# Side-chain swaps in a minibinder against a DUF507 protein

The target is a DUF507 family protein from Nitrospirota, or possibly one domain of it. Its binding site spans helices and neighbouring loops, with hydrophobic side chains lying among charged ones.

Target sequence: MRIPRSWVLPMARRIVEDLLRKRYISSKVDKEELVSITHDILLDELMVEDRLNEEVREILKQFEEEIENRRLDYKRLFDLTKQKLVRERNLIL

Starting minibinder, 84 residues: SAKRKREAVKLFLLYRKLVVEQLAKRAGIPIGPGGSFISESDRKELKRLKKVADGFTKEDFEYKLDKGSKYDEKTTDKDLEKIQ

The two are predicted to dock like this:
């Protein structure tokens, strides 16, 4: 289960502030720009499964008529397609 | 609960490590011999913590790093000084 989306910006801000306070990084860019970049990095990682599920739905939508005509099991095809992509892309869900 | 707070801190620190790696890549700064801060052990722990994260509260997640989480301090200092 992933973290609520509303928590991501506060998390990004805390990460940036902690790194700067401890001098683990020094930045030529403005702090708020760094927070925004960090926010995007975190969202990209946290949204991996959601984006994968959407991509699998779009793939199967292209075969909607064949699935219906052949009476194929949509859920099984979804799960198999998703697992194939997880393996091929080495995803961390 | 104290266990969930420690796990939320662990998750926070793993994401901090991931953020540092991504920032270093953007800045063109070399990251250690493996090209990544994120070990296989770190990846396995991240996967585990993402699965239990639905049990975290906002309070667990806001637990103070200032109390010296012992899980993070070894690997970060050497590789960070050059991030733009």
């Amino acid at each position: 289960m992933r973290i609520p989306r509303s928590w991501v910006l506060p998390m990004a801000r805390r990460i940036v502030e902690d790194l700067l306070r401890k001098r683990y990084i020094s930045s030529k860019v403005d702090k708020e720009e760094l927070v925004s970049i960090t926010h995007d990095i975190l969202l990209d990682e946290l949204m991996v499964e959601d984006r994968l599920n959407e991509e699998v739905r779009e793939i199967l939508k292209q075969f909607e008529e064949e699935i219906e005509n052949r009476r194929l099991d949509y859920k099984r095809l979804f799960d198999l397609t998703k697992q194939k992509l997880v393996r091929e892309r080495n995803l961390i869900l | 609960s104290a266990k969930r707070k420690r796990e939320a801190v662990k998750l926070f620190l793993l994401y901090r490590k991931l953020v540092v790696e991504q920032l270093a890549k953007r800045a063109g700064i070399p990251i250690g011999p493996g090209g990544s801060f994120i070990s296989e052990s770190d990846r396995k722990e991240l996967k585990r913590l993402k699965k239990v994260a639905d049990g975290f509260t906002k309070e667990d997640f806001e637990y103070k790093l200032d109390k010296g989480s012992k899980y993070d301090e070894k690997t970060t200092d050497k590789d960070l000084e050059k991030i733009q």

Every structure here is computed, and every effect on binding is estimated from those structures rather than measured. Each step makes swaps in the parent, meaning the best binder so far.

1. Relative to the starting design, would Val19 to His with Gln22 to Ile be expected to raise or lower binding? Lower it greatly, most likely. On the binder's first helix, Val19 sits among the target's Ile15, Thr38 and Leu42, and Gln22 lies against target Ile41. The variant cannot be placed reliably on the target, perhaps because a larger, polar histidine fits that mostly greasy patch poorly.

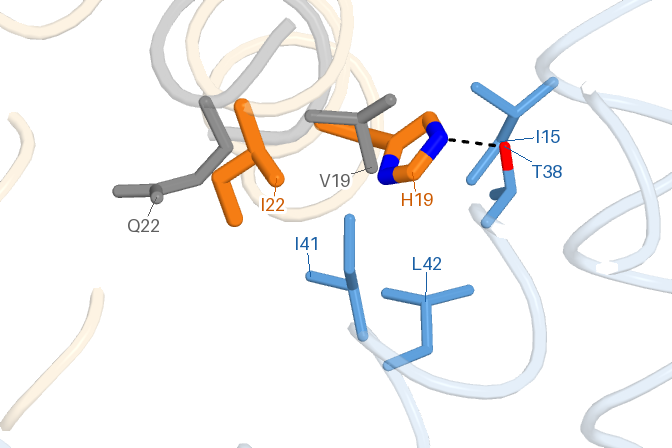
Val19 to His and Gln22 to Ile, with old side chains gray, new ones orange, and target Ile15, Thr38, Ile41 and Leu42 blue. These views use one predicted model apiece and draw its polar contacts as dashes; the text counts only contacts that most of the models share.

2. If we swap Glu62 to Lys and Glu81 to Arg, does the binder lose grip? No, its predicted grip tightens, and this becomes the parent. Both glutamates only graze the target, and neither replacement holds a steady contact. The binder resettles, bringing its Leu23 and Ile29 onto target Ile25, so the benefit may be indirect.

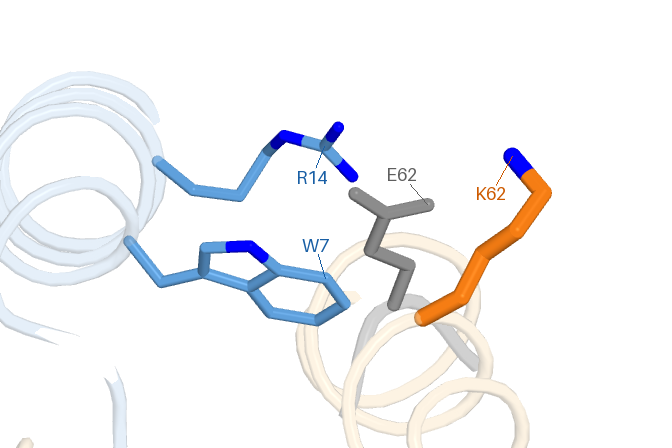
Glu62 to Lys, with target Trp7 and Arg14.

3. Does a variant with Lys58 to Asp and Lys62 to Gln outperform the parent? No, they are predicted to perform alike, and the parent stays. On the third helix, Asp58 hydrogen-bonds to target Trp7, where Lys58 simply rests against it, and Gln62 also reaches the ring. New contacts need not bring a net gain.

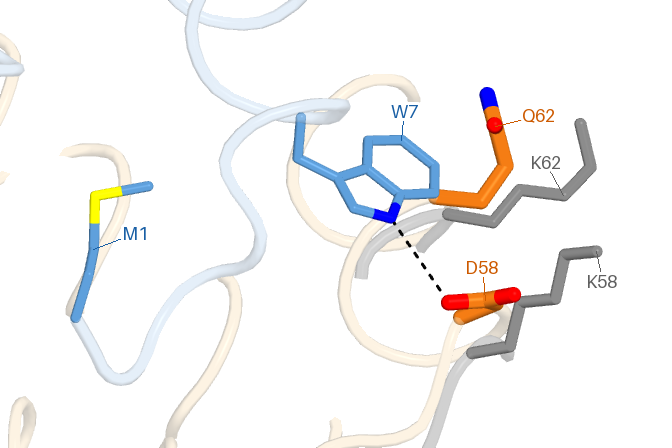
Lys58 to Asp and Lys62 to Gln, with target Met1 and Trp7.

4. Would Phe12 to Trp with Lys47 to Tyr raise or lower binding? Lower it, the prediction says. On the first helix, Trp12 keeps phenylalanine's contact with target Ile15 and adds Asp18. On the second, Tyr47 keeps target Ile92, adds Leu93 and hydrogen-bonds to Glu45. Yet the binder's Leu23 and Ile29 leave target Ile25, suggesting that added bulk costs packing elsewhere.

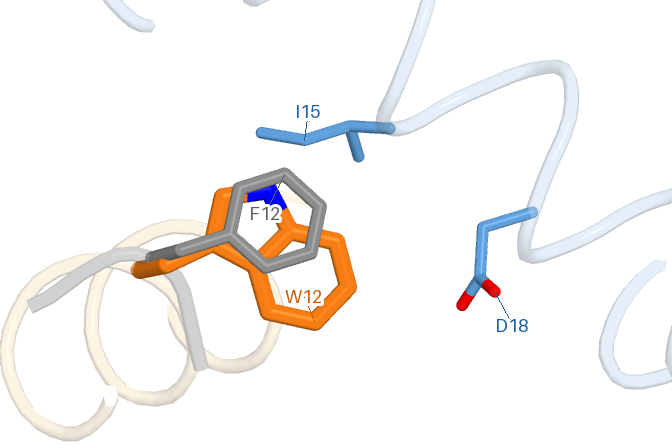
Phe12 to Trp, with target Ile15 and Asp18.

5. With Arg26 to His and Asp54 to Phe, would the binder lose grip? Yes, its modelled grip loosens sharply. Arg26, on the first helix, forms a salt bridge with target Asp44 that the shorter, mostly neutral histidine does not replace. On the second helix, Asp54's backbone hydrogen bond to target Met1 goes too, and Phe54 only brushes target Arg2. Either loss could matter.

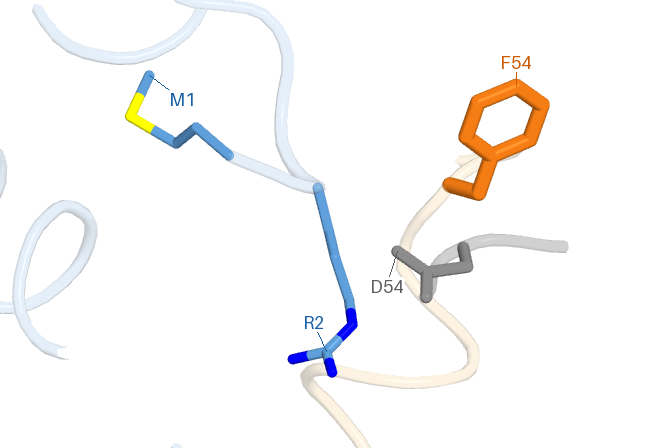
Asp54 to Phe, with target Met1 and Arg2.

6. Does Arg16 to Glu with Ile31 to Leu outperform the parent? No, it is predicted to underperform. Arg16, on the first helix, pairs with target Asp18. Glu16 pairs with target Lys22 instead, but puts a negative charge beside Asp18, plausibly a poor trade. Binder loop position 31 goes from marginal contact to nothing steady.

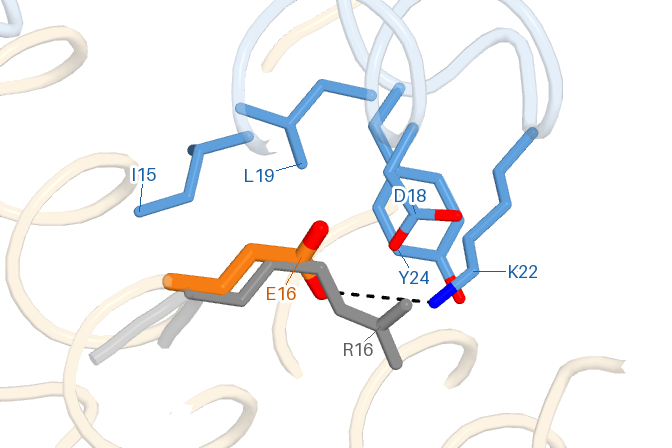
Arg16 to Glu, with target Ile15, Asp18, Leu19, Lys22 and Tyr24.

7. Should we expect Asp54 to Glu, Lys58 to Asp, Lys62 to Gln and Glu73 to Asp together to raise or lower binding? Raise it, most likely, and all four are carried forward. Glu54, one carbon longer than aspartate, forms a salt bridge with target Arg2 in place of the backbone bond to Met1. In the binder's loop, Asp73 keeps glutamate's contacts with target Tyr24. The other two swaps make little difference in step 3, so the new bridge is a plausible cause, though it is never tested apart from Asp73.

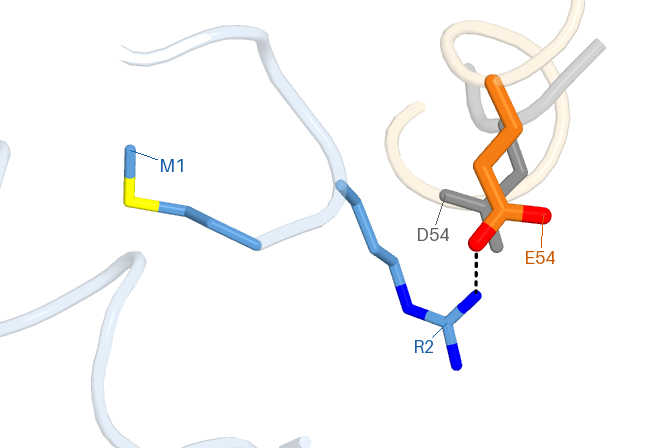
Asp54 to Glu, with target Met1 and Arg2.

8. If we swap Lys50 to Arg and Glu54 to Gln, does the binder lose grip? Yes, its predicted grip loosens greatly. On the second helix, Arg50 retains lysine's salt bridge to target Glu45 but not its packing, while neutral Gln54 touches target Arg2 without a charge pair. The binder also moves, and its Tyr15 loses a hydrogen bond to Glu45.

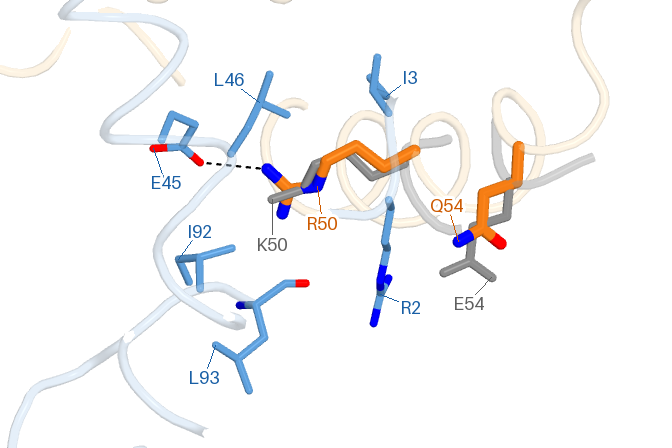
Lys50 to Arg and Glu54 to Gln, with target residues including Arg2 and Glu45.

9. Does Gly34 to Lys with Ser69 to Lys bind better than the parent? No, it is computed to bind worse. Ser69, on the third helix, hydrogen-bonds to target Arg21 and Lys22, while Gly34, in a loop, skims target Tyr24. Neither lysine finds a lasting partner. A small polar group probably suits that basic patch better than a long positive one.

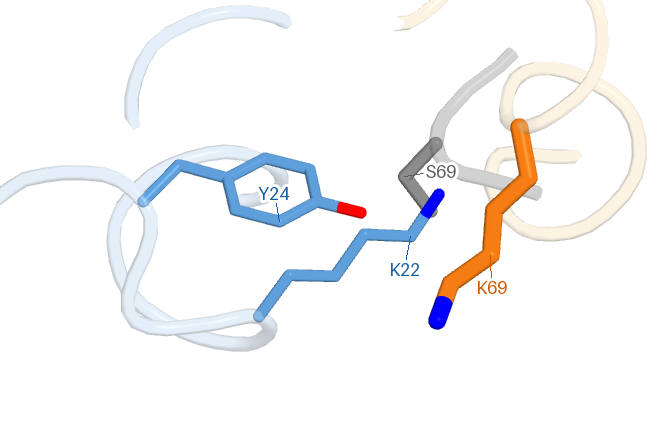
Ser69 to Lys, with target Lys22 and Tyr24 and the old binder overlaid on the new pose.

10. Would Leu11 to Met with Lys64 to Arg be expected to raise or lower binding? Lower it, most likely. Both positions stay at the fringe, 11 near target Ile3 and 64 near target Met11. The binder's Tyr15 lets go of target Glu45, but the swapped residues' own contacts do not explain the result.

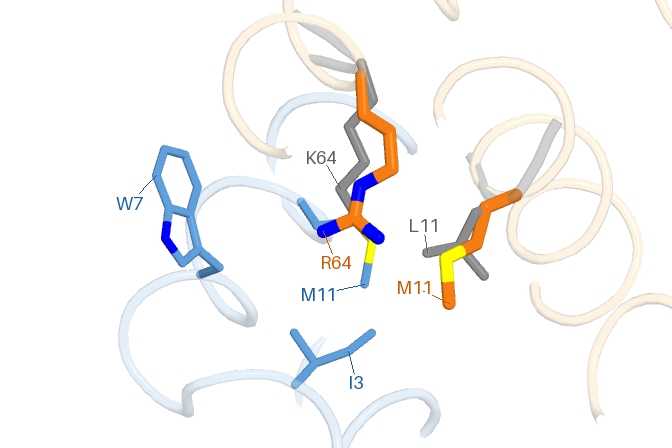
Leu11 to Met and Lys64 to Arg, with target Ile3, Trp7 and Met11.

11. Would Gly32 to Arg with Lys47 to Arg cost the binder any grip? No, its predicted grip stays about the same, and the parent is kept. Loop residue 32 bonds backbone to backbone with target Tyr24 either way, which may explain the tolerance. Arg32's added packing against target Arg23 and Tyr24 brings no evident gain, and binder position 47 remains peripheral.

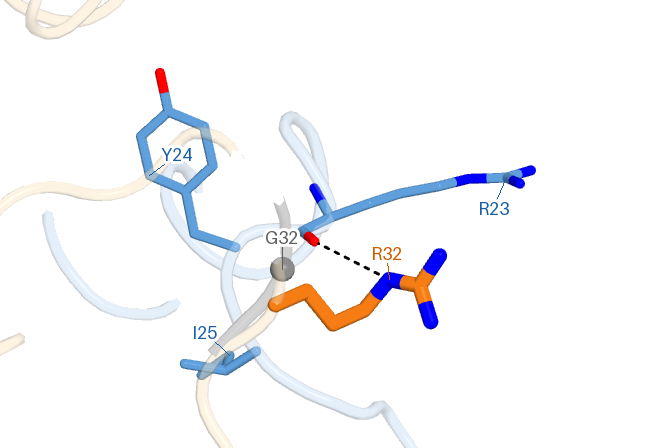
Gly32 to Arg, with target Arg23, Tyr24 and Ile25.

12. Does Arg26 to Glu with Ala53 to Ile outperform the parent? No, it is predicted to underperform by a wide margin. Ile53 settles against target Ile3, which alanine hardly reaches, but reversing the charge at 26 removes the salt bridge to target Asp44. Together with step 5, this suggests that the bridge matters, though neither step isolates it.

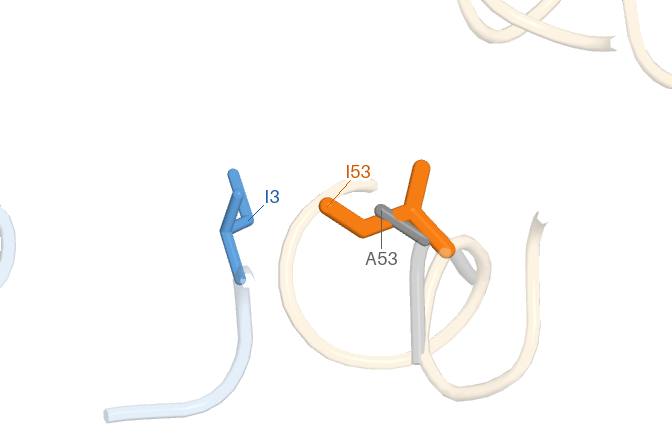
Ala53 to Ile, with target Ile3.

13. Would Leu23 to His, Lys50 to Arg, Phe61 to Tyr and Lys64 to Arg raise or lower binding? Lower it steeply, by prediction. Leu23, on the first helix, nestles against the target's Ile25, Ile37 and Ile41; histidine gives up Ile25 and hydrogen-bonds to Thr38. Arg50 adds bonds to the target backbone at Ile92 and Leu93, while contacts at 61 and 64 hold steady. The polar gains may not repay the lost packing.

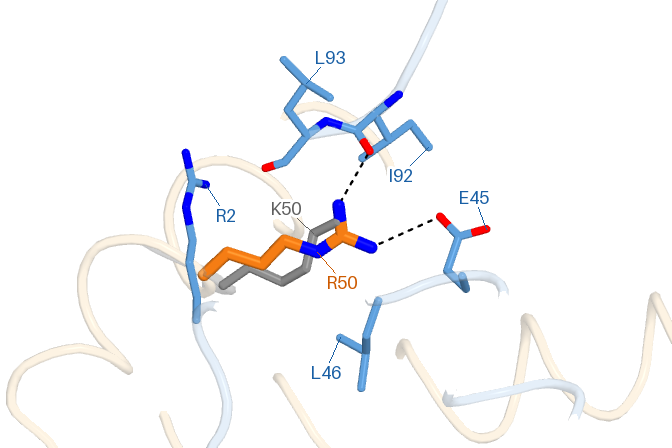
Lys50 to Arg, with target Arg2, Glu45, Leu46, Ile92 and Leu93.

14. If we swap Ile31 to Ser and Gln62 to Ile, does the binder lose grip? Yes, its modelled grip loosens. Gln62 lies against target Trp7 and Ile31 grazes target Tyr24 and Ile25, but neither replacement keeps a steady contact. The binder also changes position, so the cause may extend beyond these sites.

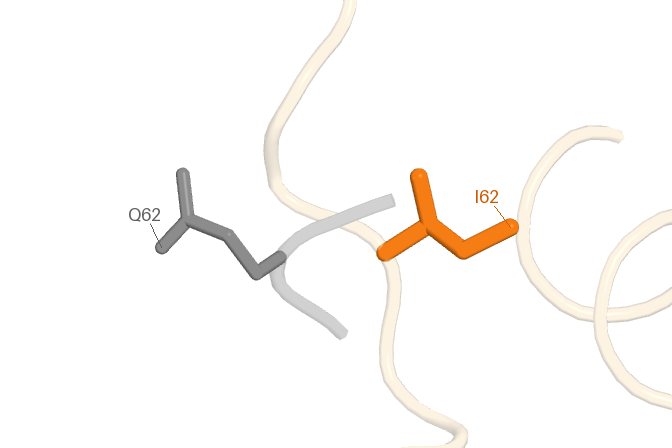
Gln62 to Ile, with the old binder overlaid on the new pose and no target residue near enough to draw.

15. Does Tyr15 to Arg with Ile29 to Phe outdo the parent? No, its predicted binding falls far short. Tyr15, on the first helix, spans the target's Ile3, Met11, Leu42 and Leu46 and hydrogen-bonds to Glu45. Arginine scarcely engages this patch, probably because a flexible, charged chain is a poor substitute for a ring there. In the loop, Phe29 loses isoleucine's contact with target Ile25.

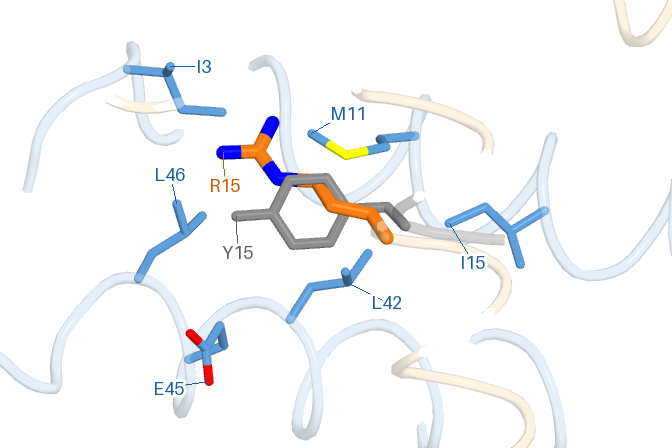
Tyr15 to Arg, with target Ile3, Met11, Ile15, Leu42, Glu45 and Leu46.

16. Would Val19 to Ala with Asp72 to Ile be expected to raise or lower binding? Lower it greatly, most likely. Alanine only skims the patch that valine fills, and the binder shifts, although its loop residue Ile72 gains packing against target Tyr24. With step 1, this suggests that position 19 needs a nonpolar side chain of about valine's size.

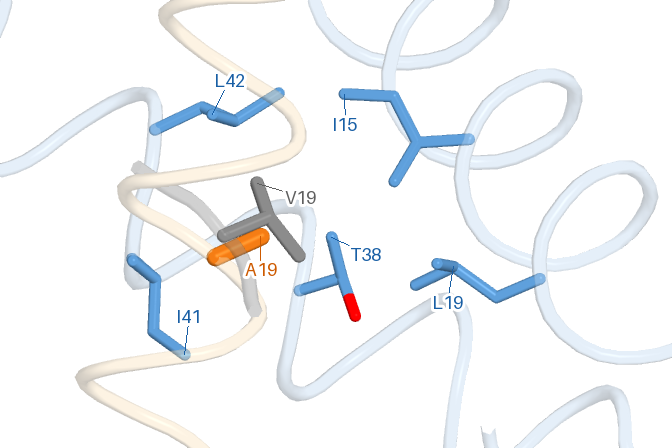
Val19 to Ala, with target Ile15, Leu19, Thr38, Ile41 and Leu42.

17. With Leu23 to Ile, Ile29 to Tyr, Lys51 to Gln and Phe61 to Tyr, would the binder lose grip? Yes, its computed grip loosens drastically. Ile23 loses leucine's close fit against the target's isoleucines, perhaps because it branches nearer the backbone, and Tyr29 fails to hold target Ile25. Tyr61 trades target Pro4 for Met11 and a backbone hydrogen bond to Arg14, while binder position 51 stays marginal.

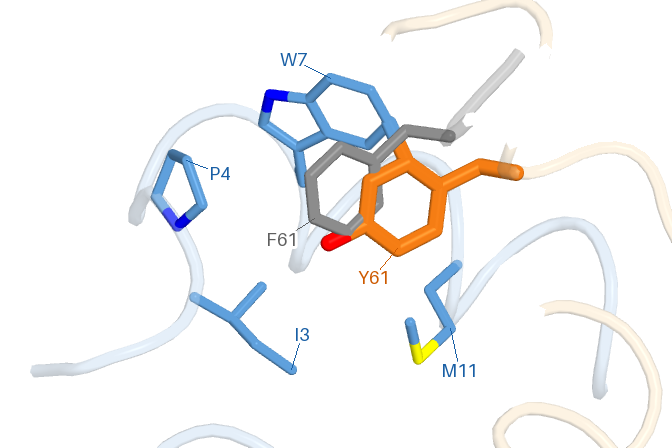
Phe61 to Tyr, with target Ile3, Pro4, Trp7 and Met11.

18. Does Lys50 to Glu with Lys64 to Met outperform the parent? Yes, it is predicted to, and both swaps are kept. Met64 makes hydrophobic contact with target Met11, which lysine only brushes. Glu50 lies against target Arg2 and Leu46 but gives up the salt bridge to Glu45, now a like-charged neighbour. The binder's Arg43 pairs with Glu45 instead, which may compensate. Neither swap can be credited alone.

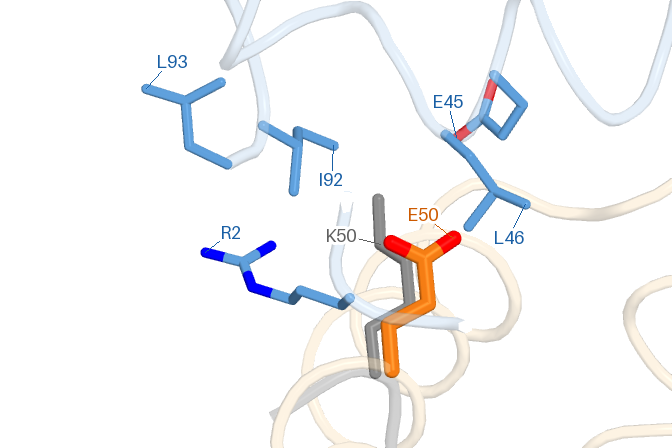
Lys50 to Glu, with target Arg2, Glu45, Leu46, Ile92 and Leu93.

The best design overall is that of step 18, which builds on steps 2 and 7 and is predicted to bind far better than the start.

Final sequence: SAKRKREAVKLFLLYRKLVVEQLAKRAGIPIGPGGSFISESDRKELKRLEKVAEGFTDEDFQYMLDKGSKYDDKTTDKDLRKIQ

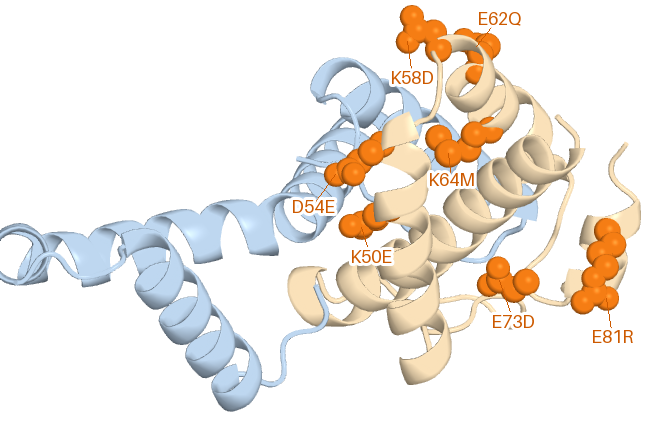
The final complex, with the target pale blue, the binder pale orange and side chains that differ from the start as orange spheres.

So what does this target want? Because the swaps come in groups, lessons about single positions are inferences. The predictions favor a closely fitted hydrophobic face on the binder's first helix: Phe12 against target Ile15, Tyr15 across target Ile3, Met11 and Leu42, Val19 among target Ile15, Thr38 and Leu42, and Leu23 joining the loop's Ile29 at target Ile25.

Around that face, they favor charge pairs, with the binder's Arg16, Arg26, Arg43 and Glu54 meeting the target's Asp18, Asp44, Glu45 and Arg2, respectively. On the third helix, they favor aromatic Phe61 by target Trp7, nonpolar Met64 on target Met11, and small, polar Ser69 beside target Arg21.

The changes to avoid, by these predictions, are putting polar or charged groups into the hydrophobic face, altering the size or branching of its side chains, and removing the positive charge at binder position 16 or 26. An added contact appears to be worth little if the binder must give up that central fit to make it.